Binding the loops of a pentapeptide repeat protein

A surface made of loops poses a mixed chemical problem: exposed backbone groups need hydrogen-bond partners, while the aliphatic side chains between them favor nonpolar cover. This site, on a pentapeptide repeat-containing protein from Emiliania huxleyi, has both, along with asparagines and charged residues. The binder is a 66-residue minibinder. Every structure here is computed, and each outcome reflects a predicted interface rather than a measured affinity.

Target sequence: APVKTCPCCASVGPGVELALVCPQNDLYNADLRNANLEGAILEDVNLACAVFDGAQLKGAEFKNARGAAVSFRNAKMENAQVGETSFTSPDFTGAHIRAASFELTVSPGAIFDGANIDGTDFKSASLDRASWKG

Starting binder: MIKFKKKEKPKYVTYDSEDGNESLLIFKDRKGKERALYLRKDEKGRKIAFPLPRDDPKVIEILENQ

Folding the sequences together gives this model.
């Protein structure tokens, strides 16, 4: 599979073995529940299957981050910059995303059920099939 | 009085530099493998995060200087 030689920081295609993503930019499958990452700049990272449930992400920036099935359940993401990301089916259930930015994000299947989205910017976001229950 | 707490935190350890400009977070992936996240402030004060392998020389250097 092409993944075995996957270049650092590159997008990966179907059938790609995600464990071979470049370590400097690889948070694949990370378990960061309740971690304090306030203000952290997560540039160019692969977040596929990563879990940030309950994490402190106020003001965090996800420049060029990507990945399927990233979980942010109940994460504290006030003022977070999530724009220009490519998260497939991200889960923001119950997240505190007040005053955040999702400008120009490509996030089909995103779940925002129960999330606090007051003042959050979704300008030009592509959110096909997003859920907004509660 | 007995209080009940919700226990949801994965175990991770943080190592902070004395000047406050560097941090190392040792965490586990969802399969239990130890991984590292190194955070460093740039000259503008922005906290840049670098995922690193657990055996990266920078990680080892920080851990050996504890």
């Amino acid at each position: 599979a092409p993944v075995k030689t996957c270049p650092c920081c590159a997008s990966v295609g179907p059938g790609v073995e995600l464990a071979l993503v470049c370590p400097q930019n690889d948070l694949y499958n990370a378990d960061l529940r309740n971690a304090n990452l306030e203000g952290a700049i997560l540039e160019d990272v692969n977040l596929a299957c990563a879990v940030f449930d309950g994490a402190q992400l106020k003001g965090a920036e996800f420049k060029n981050a990507r990945g399927a099935a990233v979980s942010f359940r109940n994460a504290k993401m006030e003022n977070a910059q999530v724009g220009e990301t490519s998260f497939t089916s991200p889960d923001f259930t119950g997240a505190h995303i007040r005053a955040a930015s999702f400008e120009l994000t490509v996030s089909p299947g995103a779940i925002f059920d129960g999330a606090n989205i007051d003042g959050t910017d979704f300008k030009s976001a592509s959110l096909d099939r997003a859920s907004w229950k509660g | 009085m007995i209080k009940f707490k919700k226990k949801e935190k994965p175990k991770y350890v943080t190592y902070d530099s004395e000047d406050g400009n560097e941090s190392l977070l040792i965490f586990k992936d969802r399969k239990g493998k130890e991984r590292a996240l190194y955070l460093r402030k740039d000259e503008k004060g922005r906290k840049i995060a670098f995922p690193l392998p657990r055996d990266d020389p920078k990680v080892i250097e920080i851990l050996e200087n504890q």

Each mutant is compared with the baseline, the best design so far, which changes only where stated.

K9T+K31N+L37T is predicted to impair binding severely. In the baseline, binder Lys9 rests against target Asn34, binder Lys31 grazes target Asn29, and binder Leu37 meets target Leu27. The mutant has no reliable placement, and the loss cannot be assigned to any one edit.

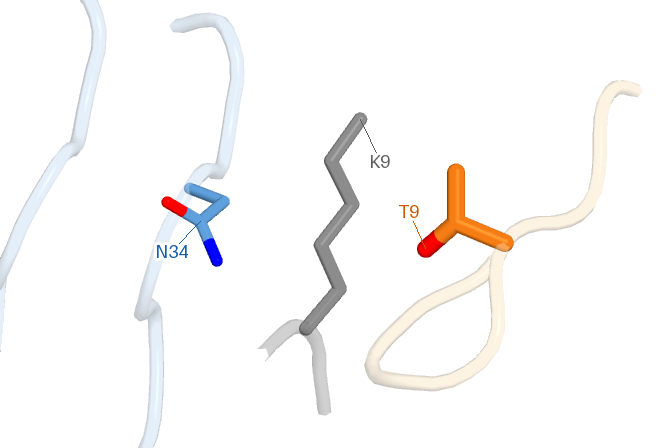
K9T is overlaid on the baseline pose near target Asn34, with the old side chain gray, the new one orange and target residues blue. Throughout, dashed lines are the polar contacts of just the one model drawn; some don't hold up in repeat predictions, and the text doesn't count them.

L37M leaves the modelled interaction about the same. The methionine, on binder strand 4, keeps the contact with target Leu27 and also reaches the target's Leu32 and Leu37. Either nonpolar side chain seems adequate; touching more residues need not help.

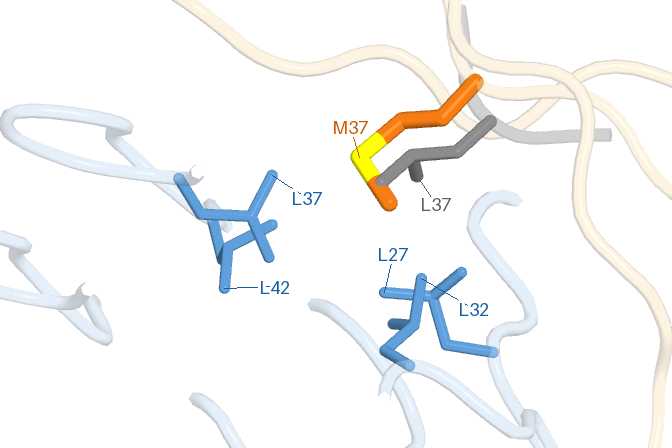
L37M is shown with target Leu27, Leu32, Leu37 and Leu42.

K9D+Y12F+P51D brings a large predicted loss, and its pose is uncertain. Binder Tyr12 loses the hydroxyl that presumably bonds to the backbone of target Asn34. Binder Pro51, which lies against target Asp26, Leu27 and Val45, gives way to a carboxylate. Either edit could hurt, as could the charge reversal at binder position 9.

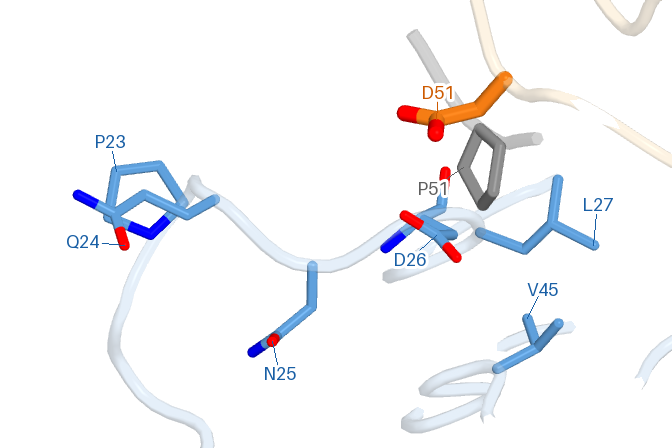
P51D is shown with target Asp26, Leu27, Val45 and their neighbors.

With K47F, the modelled interaction gets much weaker. Binder Lys47, on strand 5, hydrogen-bonds to the backbone of target Glu38 and pairs backbone to backbone with target Ile41. A phenyl ring cannot donate the first bond, which may be why the mutant finds no dependable pose.

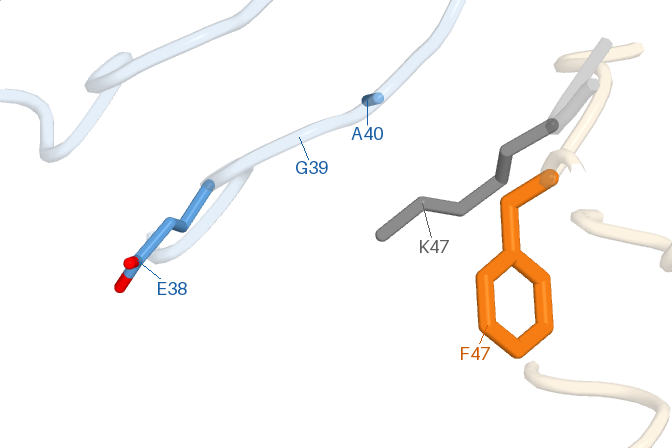
K47F is shown with target Glu38, Gly39 and Ala40.

D29S is a poorer predicted binder. Binder Asp29, on strand 3, sits against target Asn29. Serine is shorter and uncharged, but with the mutant's placement in doubt, the contacts do not explain the loss.

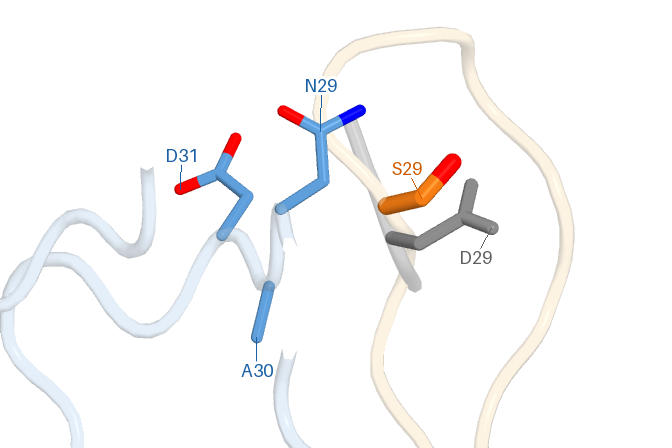
D29S is shown with target Asn29, Ala30 and Asp31.

K31D is expected to enhance affinity. Where the binder's loop lysine only brushes target Asn29, the aspartate forms a hydrogen bond. A short carboxylate is a natural partner for an asparagine amide and plausibly contributes to the gain. This mutant becomes the baseline.

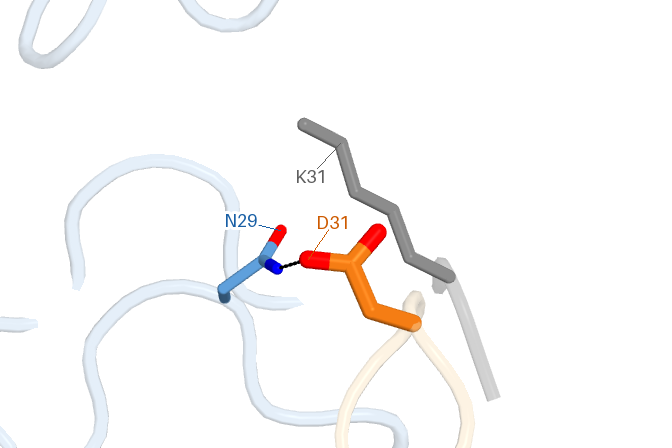
K31D is shown with target Asn29.

F27P is expected to reduce affinity sharply, and no trustworthy pose emerges. Binder Phe27, on strand 3, covers target Leu27, Ala30 and Leu32. Proline removes that aromatic cover and, lacking a backbone NH, may also distort the strand.

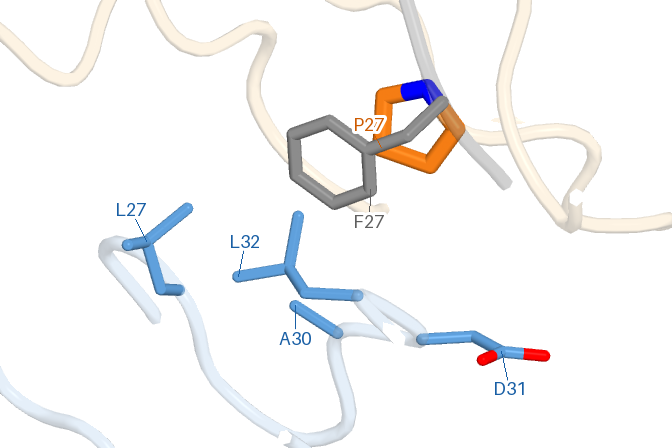
F27P is shown with target Leu27, Ala30, Asp31 and Leu32.

E8K+Y12M+F27D is a far poorer predicted binder, with no settled placement. Binder Glu8 hardly reaches target Asn34, but binder Tyr12 bonds to the backbone of target Asn34 and Asn36, which a methionine side chain is ill suited to do. Replacing binder Phe27 with a charge beside the target's leucines is also suspect, though no edit is isolated.

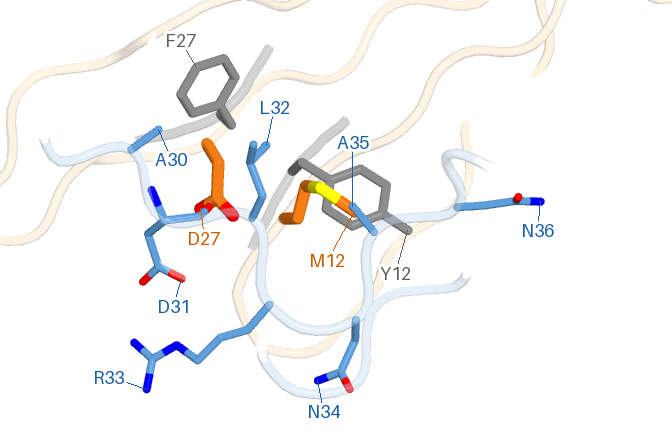
Y12M and F27D are shown with target Ala30 through Asn36.

F27G makes the modelled interaction weaker. The glycine holds no lasting target contact, and neighboring binder Lys28 loses its backbone hydrogen bond to target Asp31. The phenylalanine therefore seems both to cover the nonpolar patch and to steady the strand beside it.

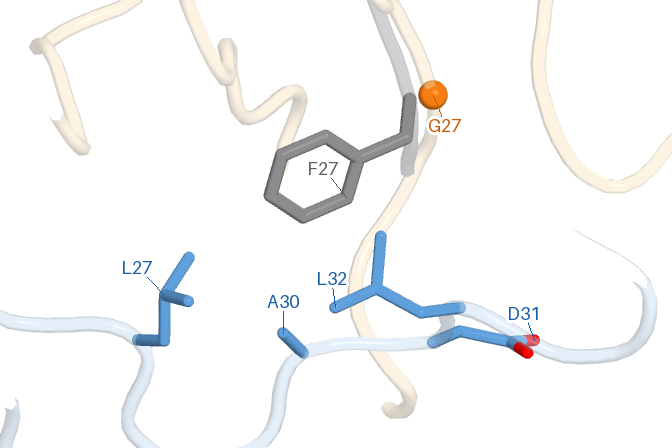
F27G is shown with target Leu27, Ala30, Asp31 and Leu32.

Y12H+L37A+P53S is predicted to impair binding greatly. Binder His12 touches target Leu32 and Ala35 but lacks the tyrosine's hydrogen bonds, and binder Ala37 falls short of target Leu27 and Leu42. Binder position 53 makes no steady contact either way, so the other edits are the likelier causes.

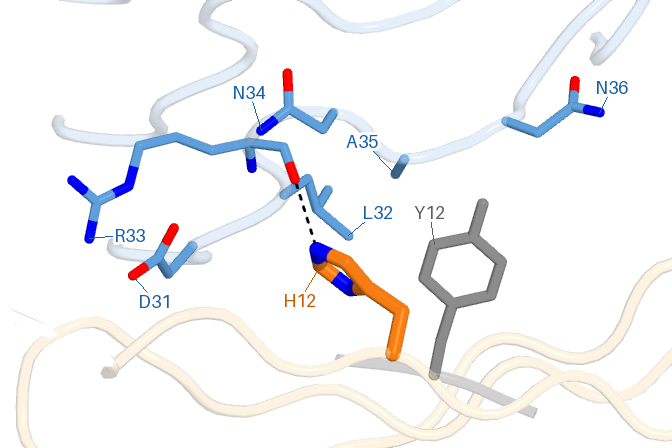
Y12H is shown with target Asp31 through Asn36.

For P51L, the result is a large predicted loss. Binder Pro51, on strand 5, fits against target Asp26, Leu27 and Val45, whereas the mutant cannot be placed with confidence. Leucine is also nonpolar, so proline's compact shape or backbone constraint probably matters.

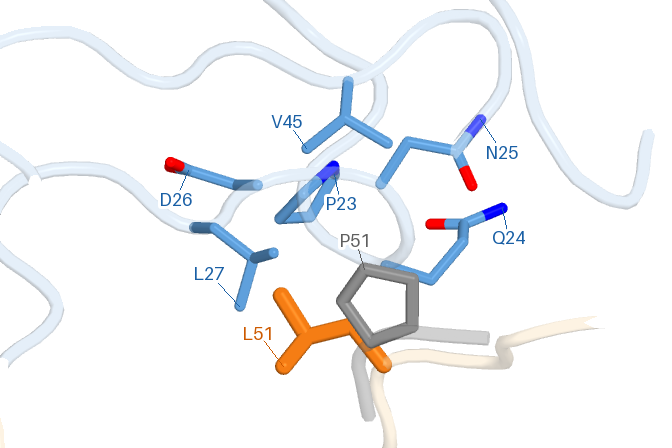
P51L is shown with target Asp26, Leu27, Val45 and their neighbors.

With D29R+A49W+P51I, the modelled interaction gets far weaker and the pose becomes unreliable. Binder Asp29 only skims the target in this baseline, while binder Ala49 pairs with the backbone of target Ile41 and touches target Leu42. Tryptophan may crowd that close approach, but the charge reversal and the missing proline prevent a firm attribution.

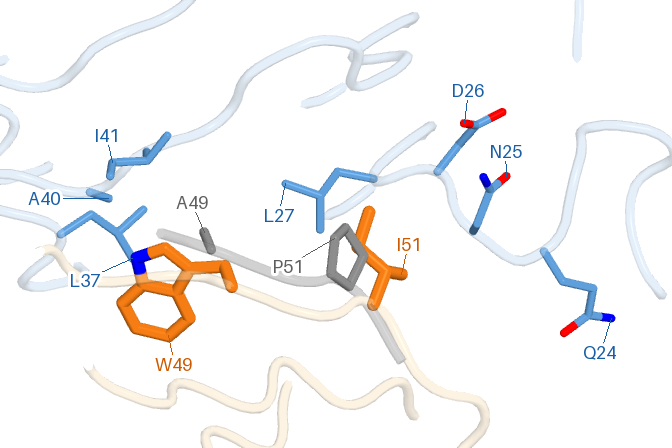
P51I and A49W are shown with target Asp26, Leu27, Ala40, Ile41 and nearby residues.

K11Y is predicted to improve binding. Binder Lys11, in a loop, puts its positive charge close to target Arg33. Tyrosine keeps the contact without the like charge, and aromatic rings generally sit well against arginine, so relief of repulsion is a likely explanation. The edit joins the baseline.

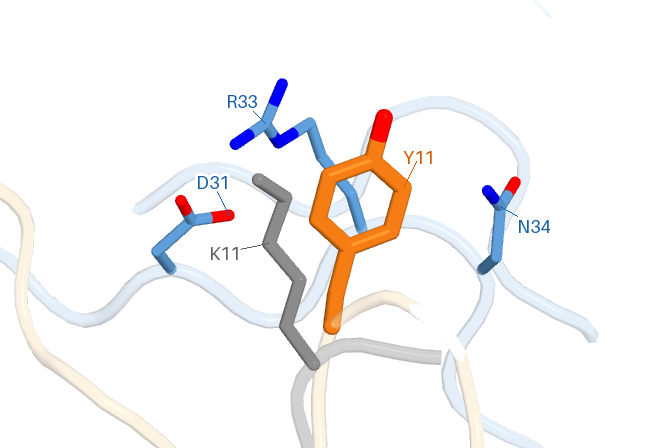
K11Y is shown with target Asp31, Arg33 and Asn34.

R30Y+L37A+P51L is expected to reduce affinity markedly and yields no credible pose. It replaces binder Arg30, which touches target Asn29 and Val51 and bonds to the backbone of target Cys49, and trims binder Leu37, a partner of target Leu27. Since P51L alone already causes a large predicted loss, little can be learned about the other edits.

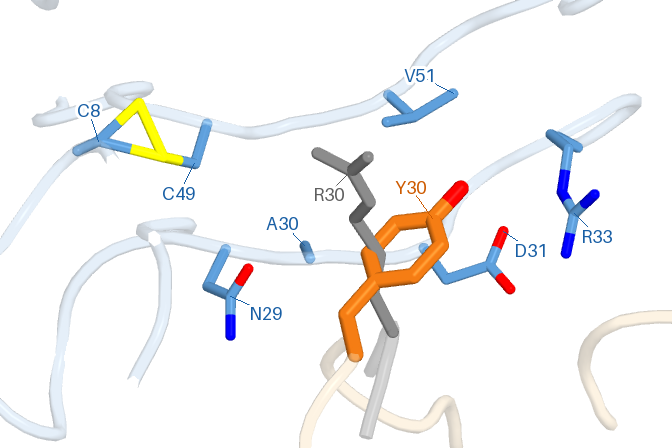
R30Y is shown with target Asn29, Cys49, Val51 and nearby residues.

I48L makes no appreciable difference to predicted binding. Both side chains, on binder strand 5, lie against target Ile41, suggesting that this nonpolar contact tolerates a change in branching.

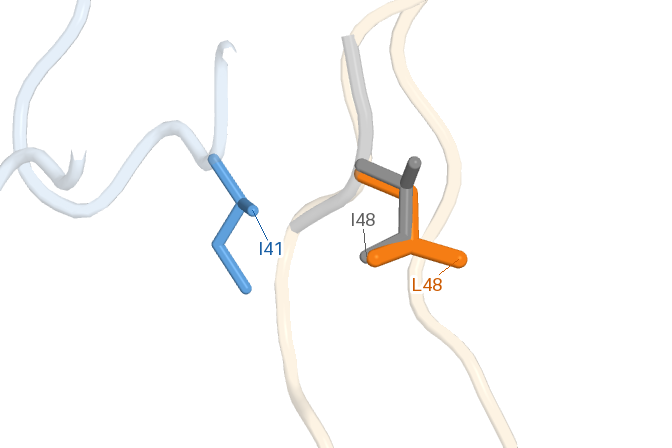
I48L is shown with target Ile41.

Y12Q+R35M+Q66S is a better predicted binder. Binder Gln12 bonds to the backbone of target Arg33 instead of Asn34 and Asn36, and still touches target Ala35. On strand 4, binder Met35 trades arginine's bonds to the backbone of target Asp26 and Tyr28 for nonpolar contact with target Leu27 and Ala30. Binder position 66 has no steady contact before or after. Better cover of the nonpolar patch could explain the gain, but no edit is tested alone. All three enter the baseline.

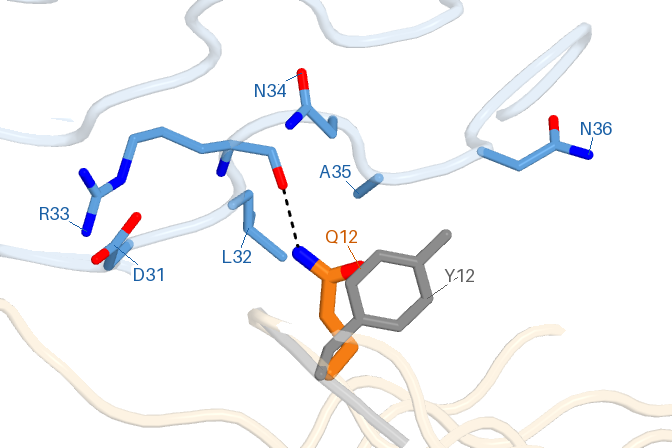
Y12Q is shown with target Asp31 through Asn36.

K28E+D29E+P51D produces a large predicted loss, leaving the placement unresolved. Binder Lys28 pairs through its backbone with target Asp31, so glutamate there could bring like charges together, while the edit at binder position 29 lengthens a side chain next to target Asn29. Losing binder Pro51, near target Asp26, may be damaging enough by itself.

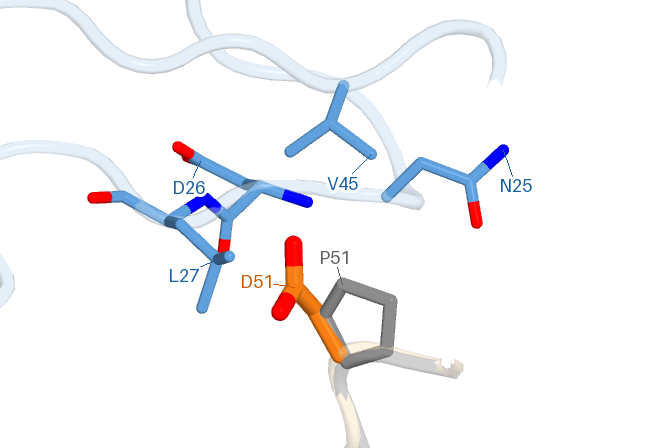
P51D is overlaid on the baseline pose with target Asn25, Asp26, Leu27 and Val45.

F27V+D31N+L39N is predicted to impair binding. Binder Val27 keeps target Leu32 and touches target Asp31 but loses target Ala30. Binder Asn31 no longer hydrogen-bonds to target Asn29, and binder position 39 remains marginal. Binder Arg30 also leaves target Val51, and new contacts from binder Gln12 and Leu37 apparently do not compensate. The edits' separate effects are unknown.

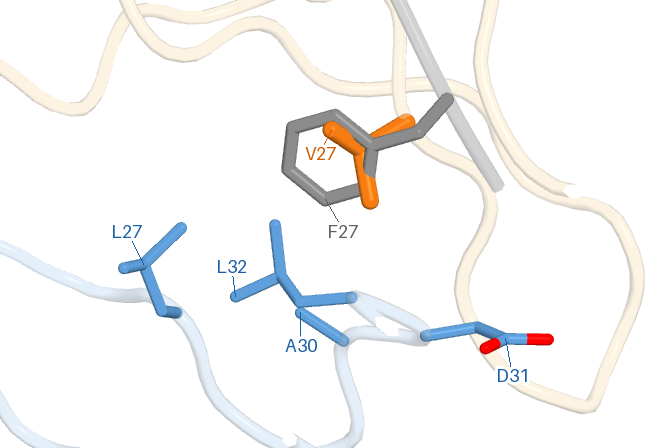
F27V is shown with target Leu27, Ala30, Asp31 and Leu32.

R30A leaves predicted binding essentially unchanged. The binder loop keeps its backbone bond to target Asn29 but gives up the arginine's contacts with target Cys49 and Val51. Binder Asp31 also loses its hydrogen bond, while binder Tyr11 and Phe27 pick up target Asn34 and Leu27, respectively. These shifts may offset one another, and neither the arginine side chain nor that aspartate bond appears indispensable.

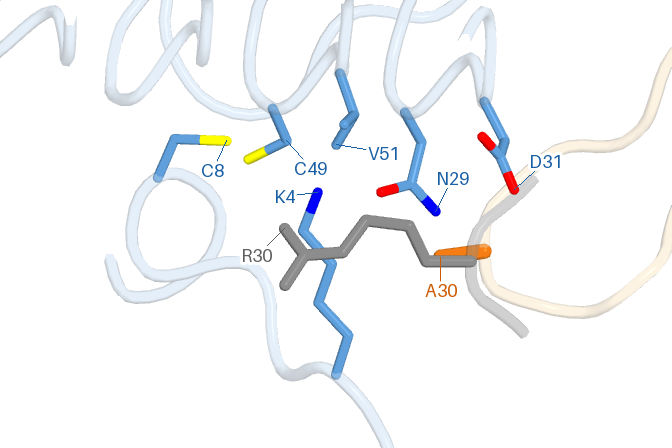
R30A is shown with target Asn29, Cys49, Val51 and nearby residues.

The best design overall carries K11Y+Y12Q+K31D+R35M+Q66S. It is a far better predicted binder than the start, and its interface is modelled with confidence.

Final binder: MIKFKKKEKPYQVTYDSEDGNESLLIFKDRDGKEMALYLRKDEKGRKIAFPLPRDDPKVIEILENS

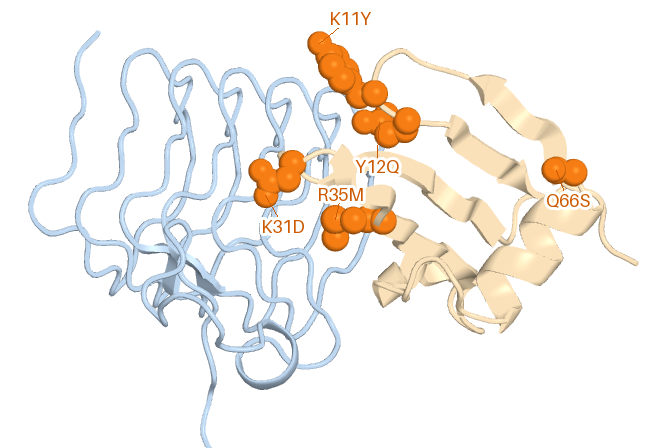
The final complex is shown with the target pale blue, the binder pale orange and side chains that differ from the start as orange spheres.

The predictions favor a binder that pairs with the target's backbone while covering its nonpolar patch. Binder positions 28 and 30 pair with target Asp31 and Asn29, and positions 47 and 49 with target Ile41. For the patch around target Leu27, Ala30, Leu32 and Val45, they favor binder Phe27, the compact Pro51, and leucine or methionine at 37, with Met35 supported only in combination. Binder position 48 accepts isoleucine or leucine, and 30 tolerates alanine.

At the polar edges, the predictions favor binder Lys47 toward the backbone of target Glu38, binder aspartates at 29 and 31 beside target Asn29, and binder Tyr11 against target Arg33. A side chain that bonds to target backbone, such as glutamine, seems to suit binder position 12. They argue against shrinking binder Phe27, replacing binder Pro51, putting phenylalanine at binder position 47, or placing a positive charge next to target Arg33.